# Designing a nanobody against a flatworm E3 ligase

The surface this nanobody covers is made mostly of two target loops: one displays proline, isoleucine and methionine among acidic residues, the other a neighbouring proline and phenylalanine. They belong to a RING-type E3 ubiquitin transferase from Platyhelminthes, and the sequence may represent just one domain.

Target: MTAEQVSAIEDAMGFDDAPEDFCDPIMGEIMEDPVRLPTSNKILDRKTIYRHLLSDPKDPFNRQPLEMSMVIPETELKEKIQAWITAKRAERSQGGEPSTSQSK

Starting nanobody: QVQLVESGGGLVQPGGSLRLSCVASGFTFDFIAMNWFRQAPGKEREFVAGVVVVTDSTYYADSVKGRFTVSRDDAKNTVYLQMNSLKPEDTGVYYCKRTRRKGGRSLWGQGTQVTVSS

This is the structural model for those sequences.
């Protein structure tokens, strides 16, 4: 695969190098507002759990009763995610598109 | 080789229906979720619908709720997206994604084109 083909694939995916801990385990996208479910101890994006609870007022991972008021903001993780995004954007701006940089 | 392959896309008139399939071949990983995403030209990829494997709980983006239904056939390693009452706004490339239970990278298919136009 040429460097141009690899770059096009990475652009199409948009976030293939994000740490898995920063991604919503259900949606697979980087979390904007991570929260912890006290019922299963799982972390996911607030909008994901909100959408689920509108349909089913139970923890999606273990079916225990759950309400939005019970979720716990993960403020430190949110800050880590935002710092990572900022660093990646700075990296792309300074280096342009990756041409042959460090291997992954 | 490990792949997710989408199929079932095509050209359909507004109000029509399509059923997308996503079959997994060449692997048997433990997945926690199976999701559908779509991307219209010039727009960011957006979530459409999904299912949590262990609980079989389904969930949908507001824009498709009531019109789309996700289902699965584990014997065929396939997840489906039934799309009813299609609108021009549903036009885009639809991707399936499977999120692994632990630590691994999620897997994406290559996508199938859905075009809703008269």

Structures and effects here are computed, not measured: each effect comes from comparing how a structure predictor rates two interfaces. Numbering runs sequentially along each chain, without an antibody scheme. Every candidate mutates the reference, the best binder so far.

## CDR3 and the acidic loop

Binder Gly103, in CDR3, has no steady contact with the target, so what does G103N do? The predicted effect is positive, and the mutation is kept. The pose shifts, the backbone of Asn103 hydrogen-bonds to target Glu20, and binder Thr99 gains a bond to the backbone of target Pro25. Since the new residue bonds through its backbone, the benefit may lie in the shape of the loop.

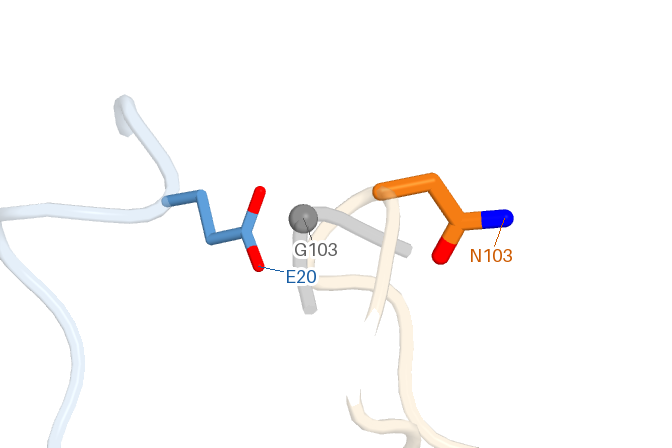
G103N near target Glu20, with the old binder laid onto the new pose, the old side chain gray, the new one orange and target residues blue. The close-ups each come from a single predicted structure, whose polar contacts are dashed; the discussion ignores those that don't recur across predictions.

What about F29S+T99V+G104N, when binder Phe29 in CDR1 makes no lasting contact, Thr99 holds that bond to Pro25, and Gly104 only brushes Glu20? Again the predicted effect is positive, and all three join the reference. Ser29 stays out of contact, Val99 rests against target Pro25 and Gly28, and Asn104 lies on Pro25 while bonding to the backbone of target Cys23. The pose shifts and Asn103 loses its bond. Closer packing around the proline may outweigh the lost bonds, but this candidate cannot divide the credit.

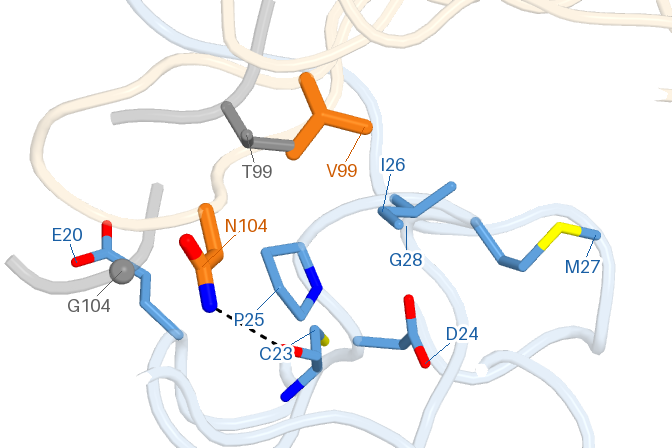
T99V and G104N beside target Glu20 and the stretch from Cys23 to Gly28.

## Contacts from CDR2 and CDR3

Binder Val54, in CDR2, leans on target Phe61; how does V54S fare? Its predicted effect is negative. Serine scarcely reaches the ring, and binder Val52 loses contact with target Pro60. A small polar group is probably a poor partner for this nonpolar patch.

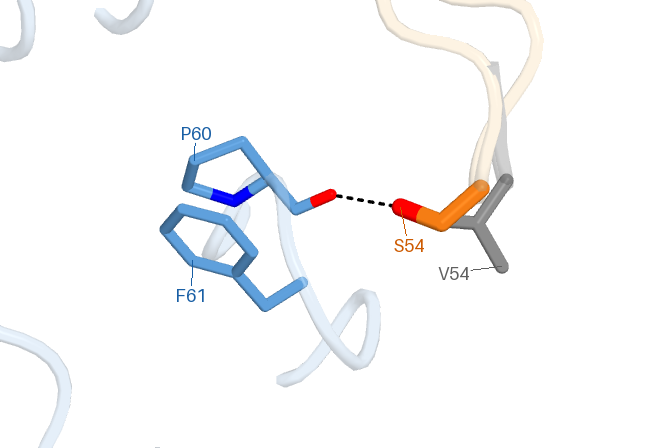
V54S beside target Pro60 and Phe61.

What happens when N104G restores glycine in place of the asparagine that engages target Cys23 and Pro25? The predicted effect is strongly negative. Gly104 holds no steady contact, and the binder takes a different pose. This single reversal suggests that Asn104 anchors CDR3 in the reference.

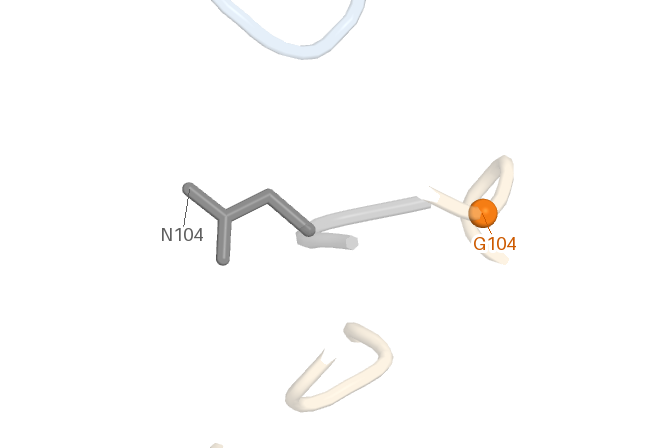
N104G, with the old binder laid onto the new pose and no target residue near enough to draw.

Binder Ala33 in CDR1 sits on target Ile26, Val54 on Phe61, and Arg105 in CDR3 has no stable partner, so what follows from A33K+V54Y+R105K? The predicted effect is heavily negative, with no reliable pose. A long, charged lysine could be hard to fit against isoleucine, but the three mutations cannot be separated.

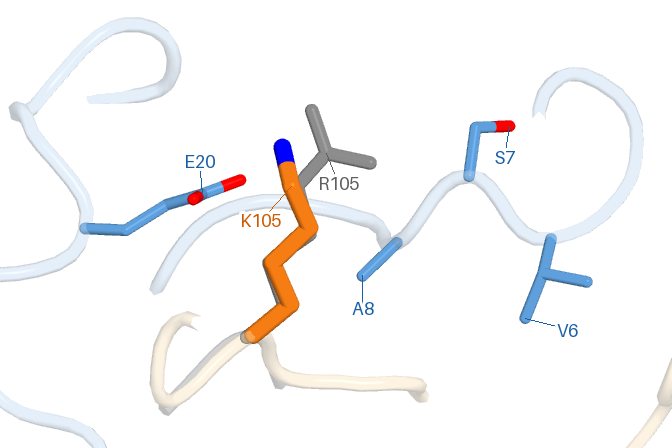
R105K laid onto the earlier design's pose, near target Val6, Ser7, Ala8 and Glu20.

## CDR3 along Met27, Gly28 and Glu29 of the target

Binder Lys97 bonds to the backbone of target Met27 and Gly28, lies against Gly28 and forms a salt bridge with Glu29. Where does K97R lead? Although the charge is conserved, the predicted effect is strongly negative. Arg97 only grazes the loop as the pose shifts, and binder Ile32, Ala33 and Val52 lose their packing. Binder Tyr59 gains a bond to target His52, but binder Lys65 approaches the like charge of target Arg51. Arginine's broad, flat tip apparently cannot replace lysine's compact amine.

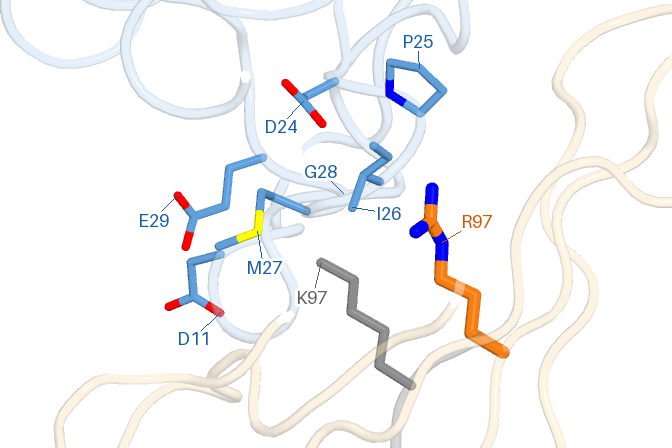
K97R beside target Asp11 and the stretch from Asp24 to Glu29.

Binder Ser106 also hydrogen-bonds to the backbone of target Gly28; what comes of S106N? A large negative effect is predicted. Yet Asn106 keeps the bond and adds packing on Gly28, while binder Asn104 gains contact with target Cys23. These contacts do not explain the loss.

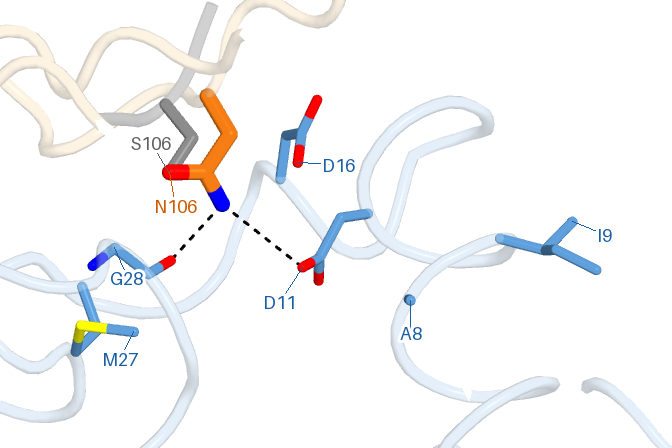
S106N among target Ala8, Ile9, Asp11, Asp16, Met27 and Gly28.

And S106Y, at the same Gly28-bonded serine? Here too the predicted effect is sharply negative. Tyrosine rests on Gly28 without the bond, and binder Ser57 picks up contact with target Pro60. Since asparagine keeps the bond and still does badly, size may be the shared problem.

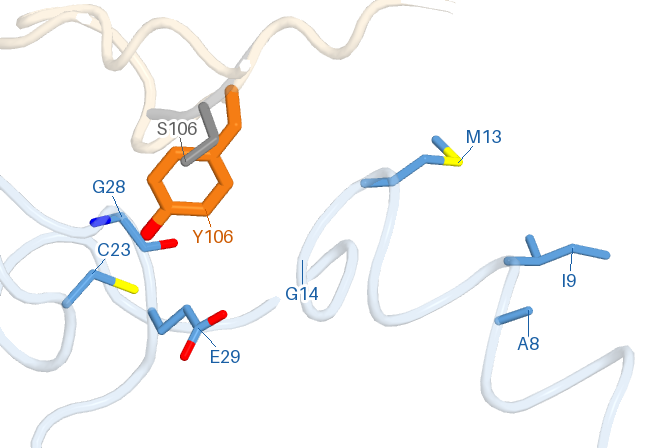
S106Y among target Ala8, Ile9, Met13, Cys23, Gly28 and Glu29.

What does V99K do where the binder's valine nestles against target Pro25 and Gly28? The predicted effect is strongly negative, and no dependable pose emerges. Despite the acidic residues nearby, this spot probably suits a short, uncharged side chain.

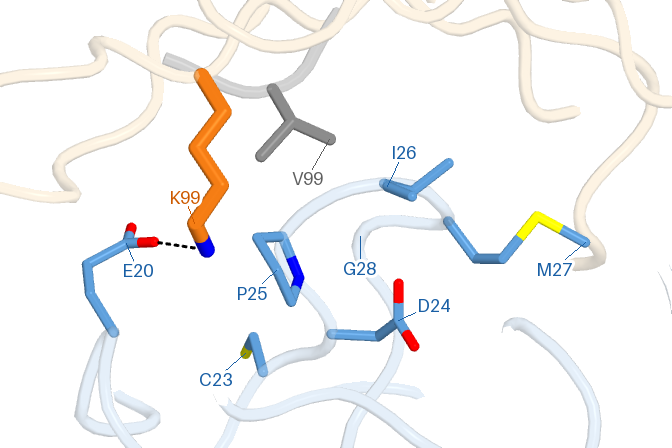
V99K beside target Glu20 and the stretch from Cys23 to Gly28.

## Across the three binder loops

Binder Gly26 in CDR1 has no steady contact, Val54 meets target Phe61, and Lys97 grips target Met27 to Glu29. How does G26V+V54W+K97Y compare? Its predicted effect is deeply negative, leaving the binder's placement uncertain. Tyrosine cannot supply lysine's salt bridge, a plausible cause, though the other two mutations may contribute.

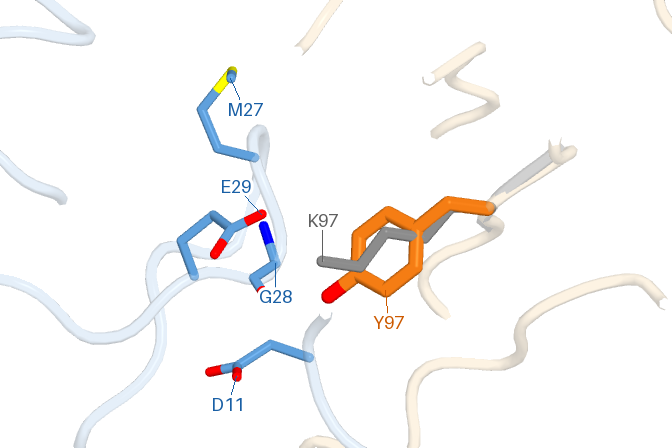
K97Y laid onto the earlier design's pose, near target Asp11, Met27, Gly28 and Glu29.

What of V54D+R100P+S106A, which replaces the valine on target Phe61, a CDR3 arginine without steady contacts, and the serine bonded to target Gly28? The prediction is a large negative effect. In a shifted pose, Asp54 hardly meets Phe61, Pro100 finds no partner, Ala106 merely skims target Glu20, and binder Val52 leaves target Pro60. The CDR2 losses echo V54S, but the missing serine hydroxyl or a backbone stiffened by proline could matter too.

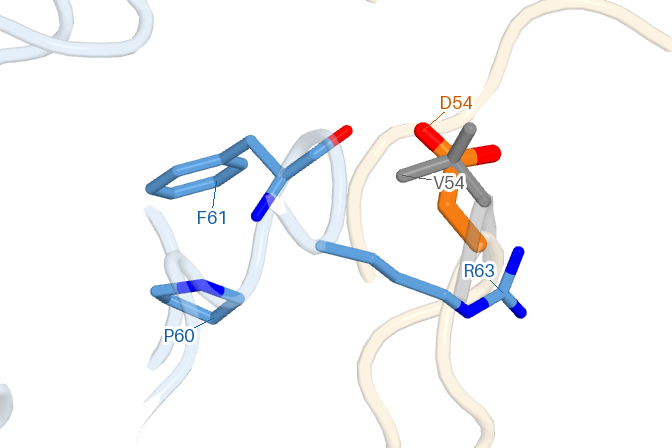
V54D beside target Pro60, Phe61 and Arg63.

## Around Pro25 and Ile26 of the target

Binder Ile32, in CDR1, presses on target Pro25, so what does I32G bring? The predicted effect is positive, and this candidate becomes the reference. Gly32 makes no steady contact, while binder Asn104 now packs against target Cys23. Removing bulk may let the loops settle better, so a contact is not necessarily a benefit.

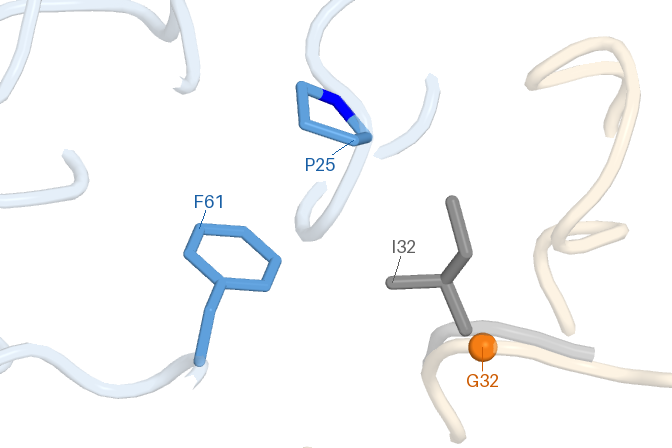
I32G near target Pro25 and Phe61.

Binder Asn35 in CDR1 bonds to the backbone of target Ile26; in CDR2, Tyr59 covers that isoleucine and Ser57 brushes target His52 and Pro60. What results from N35V+S57T+Y59T? The predicted effect is strongly negative, with no trustworthy pose. Valine cannot make the side-chain bond and threonine offers less surface than tyrosine, so two holds on Ile26 may go at once, though neither is isolated.

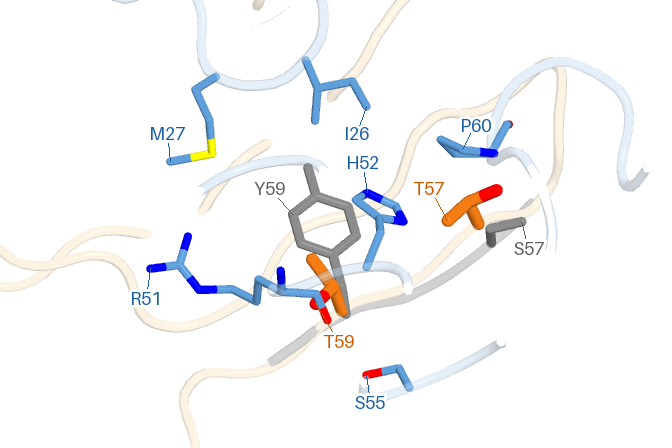
Y59T and S57T laid onto the earlier design's pose, near target Ile26, Met27, Arg51, His52 and Pro60.

With binder Gly32 making no steady contact, what does G32S change? The predicted effect is about neutral, and the reference keeps glycine. Ser32 bonds to the backbone of target Pro25 without a net gain, which suggests that smallness counts most here.

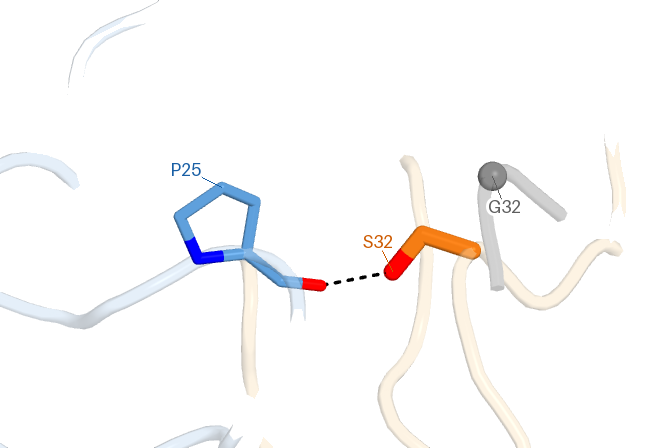
G32S beside target Pro25.

## The target's Pro60 loop

Binder Thr55, in CDR2, lies along target Pro60 to Arg63, bonding to the backbone of Pro60 and, through its own backbone, to Arg63. How does T55W fare? The predicted effect is severely negative, and the binder cannot be placed with confidence. Tryptophan lacks the hydroxyl and is probably too large for this close fit.

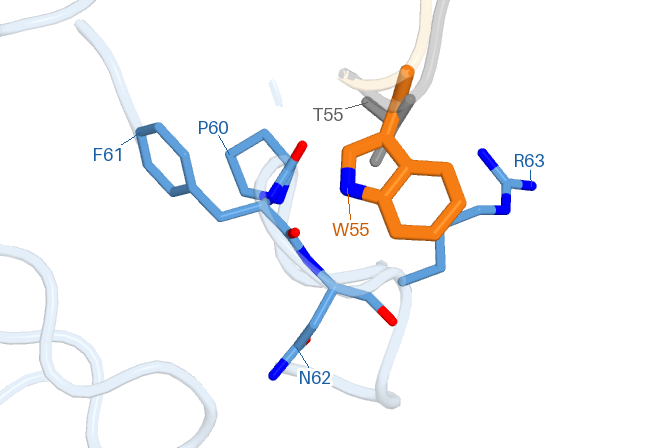
T55W beside target Pro60, Phe61, Asn62 and Arg63.

## The target's stretch from Pro25 to Glu29

What does V99M do at the binder valine that touches target Pro25 and Gly28? A strongly negative effect is predicted, without a reliable pose. Methionine is uncharged yet fares like lysine, whereas threonine and valine both fit, so the site seems to prefer a short, branched shape.

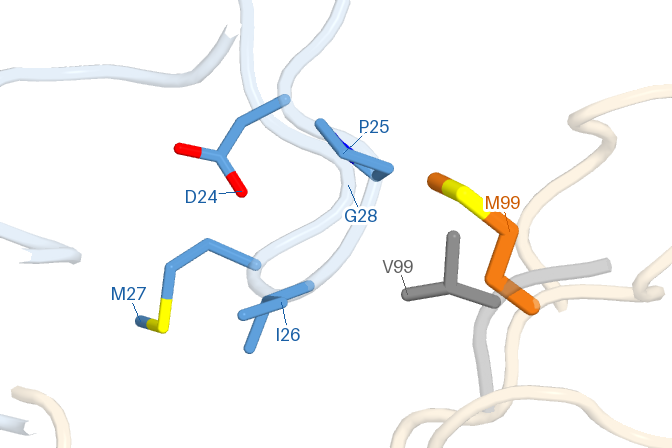
V99M laid onto the earlier design's pose, beside target Asp24 to Gly28.

Binder Lys97 now bonds to the backbone of target Met27, rests on Gly28 and pairs with Glu29; what about K97E? The predicted effect is heavily negative, and no convincing pose remains. Glutamate would face a like charge and could not donate the hydrogen bond. Given the arginine result, both charge and shape appear to matter.

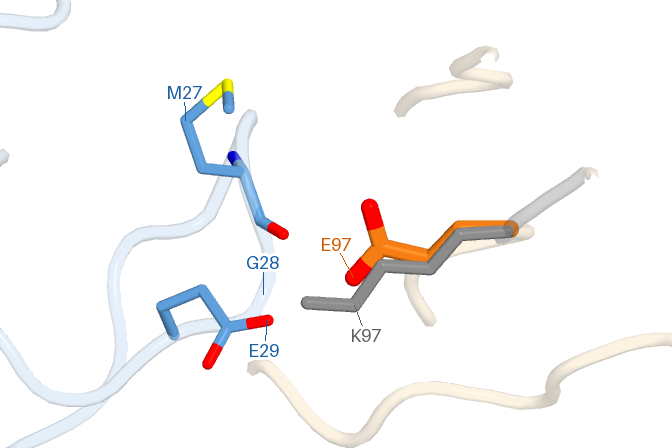
K97E laid onto the earlier design's pose, near target Met27, Gly28 and Glu29.

And N35D, at the binder asparagine bonded to the backbone of target Ile26? Its predicted effect is strongly negative, again with no dependable pose. Aspartate has almost the same shape but trades a hydrogen-bond donor for a negative charge, probably a poor exchange beside a backbone carbonyl.

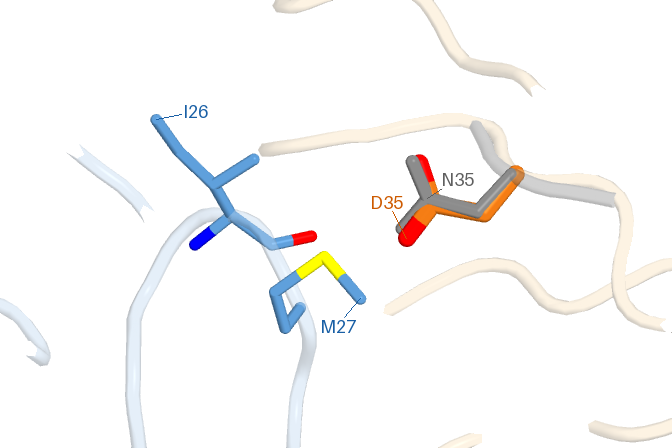
N35D laid onto the earlier design's pose, near target Ile26 and Met27.

## The whole interface

The best design carries F29S+I32G+T99V+G103N+G104N. Its predicted effect relative to the start is strongly positive, and its modelled interface is moderately confident.

Final nanobody: QVQLVESGGGLVQPGGSLRLSCVASGFTSDFGAMNWFRQAPGKEREFVAGVVVVTDSTYYADSVKGRFTVSRDDAKNTVYLQMNSLKPEDTGVYYCKRVRRKNNRSLWGQGTQVTVSS

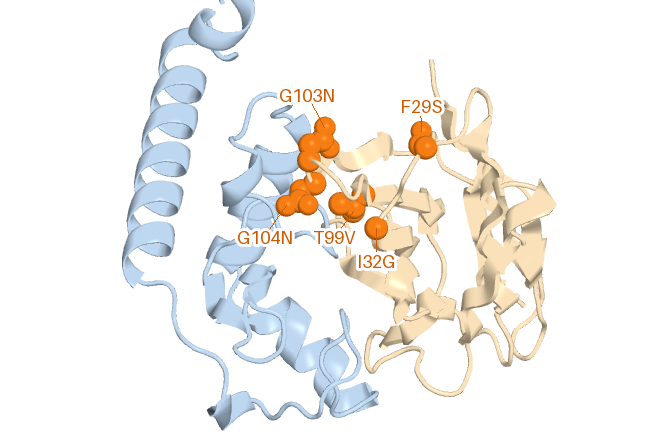
The final complex, with the target pale blue, the binder pale orange and side chains that differ from the start as orange spheres.

The predictions favor a binder that hydrogen-bonds to the exposed backbone of the target's Cys23 to Gly28 loop, using asparagine at binder positions 35 and 104, serine at 106, and lysine at 97, which also pairs with target Glu29. They also favor asparagine over glycine at 103, near target Glu20.

Nonpolar packing surrounds these bonds: binder Ala33, Val52 and Tyr59 cover target Ile26, framework Phe37 and Phe47 meet target Met27, and binder Val99 sits on target Pro25. On the second target loop, the predictions favor binder Val54 against Phe61 and a compact, hydrogen-bonding Thr55 along Pro60 to Arg63.

They favor glycine or serine at binder position 32, and argue against long side chains at 99, larger ones at 55 or 106, and small polar ones at 54. Acids at 35 or 97 are best avoided, as is even the mild-looking swap of Lys97 for arginine.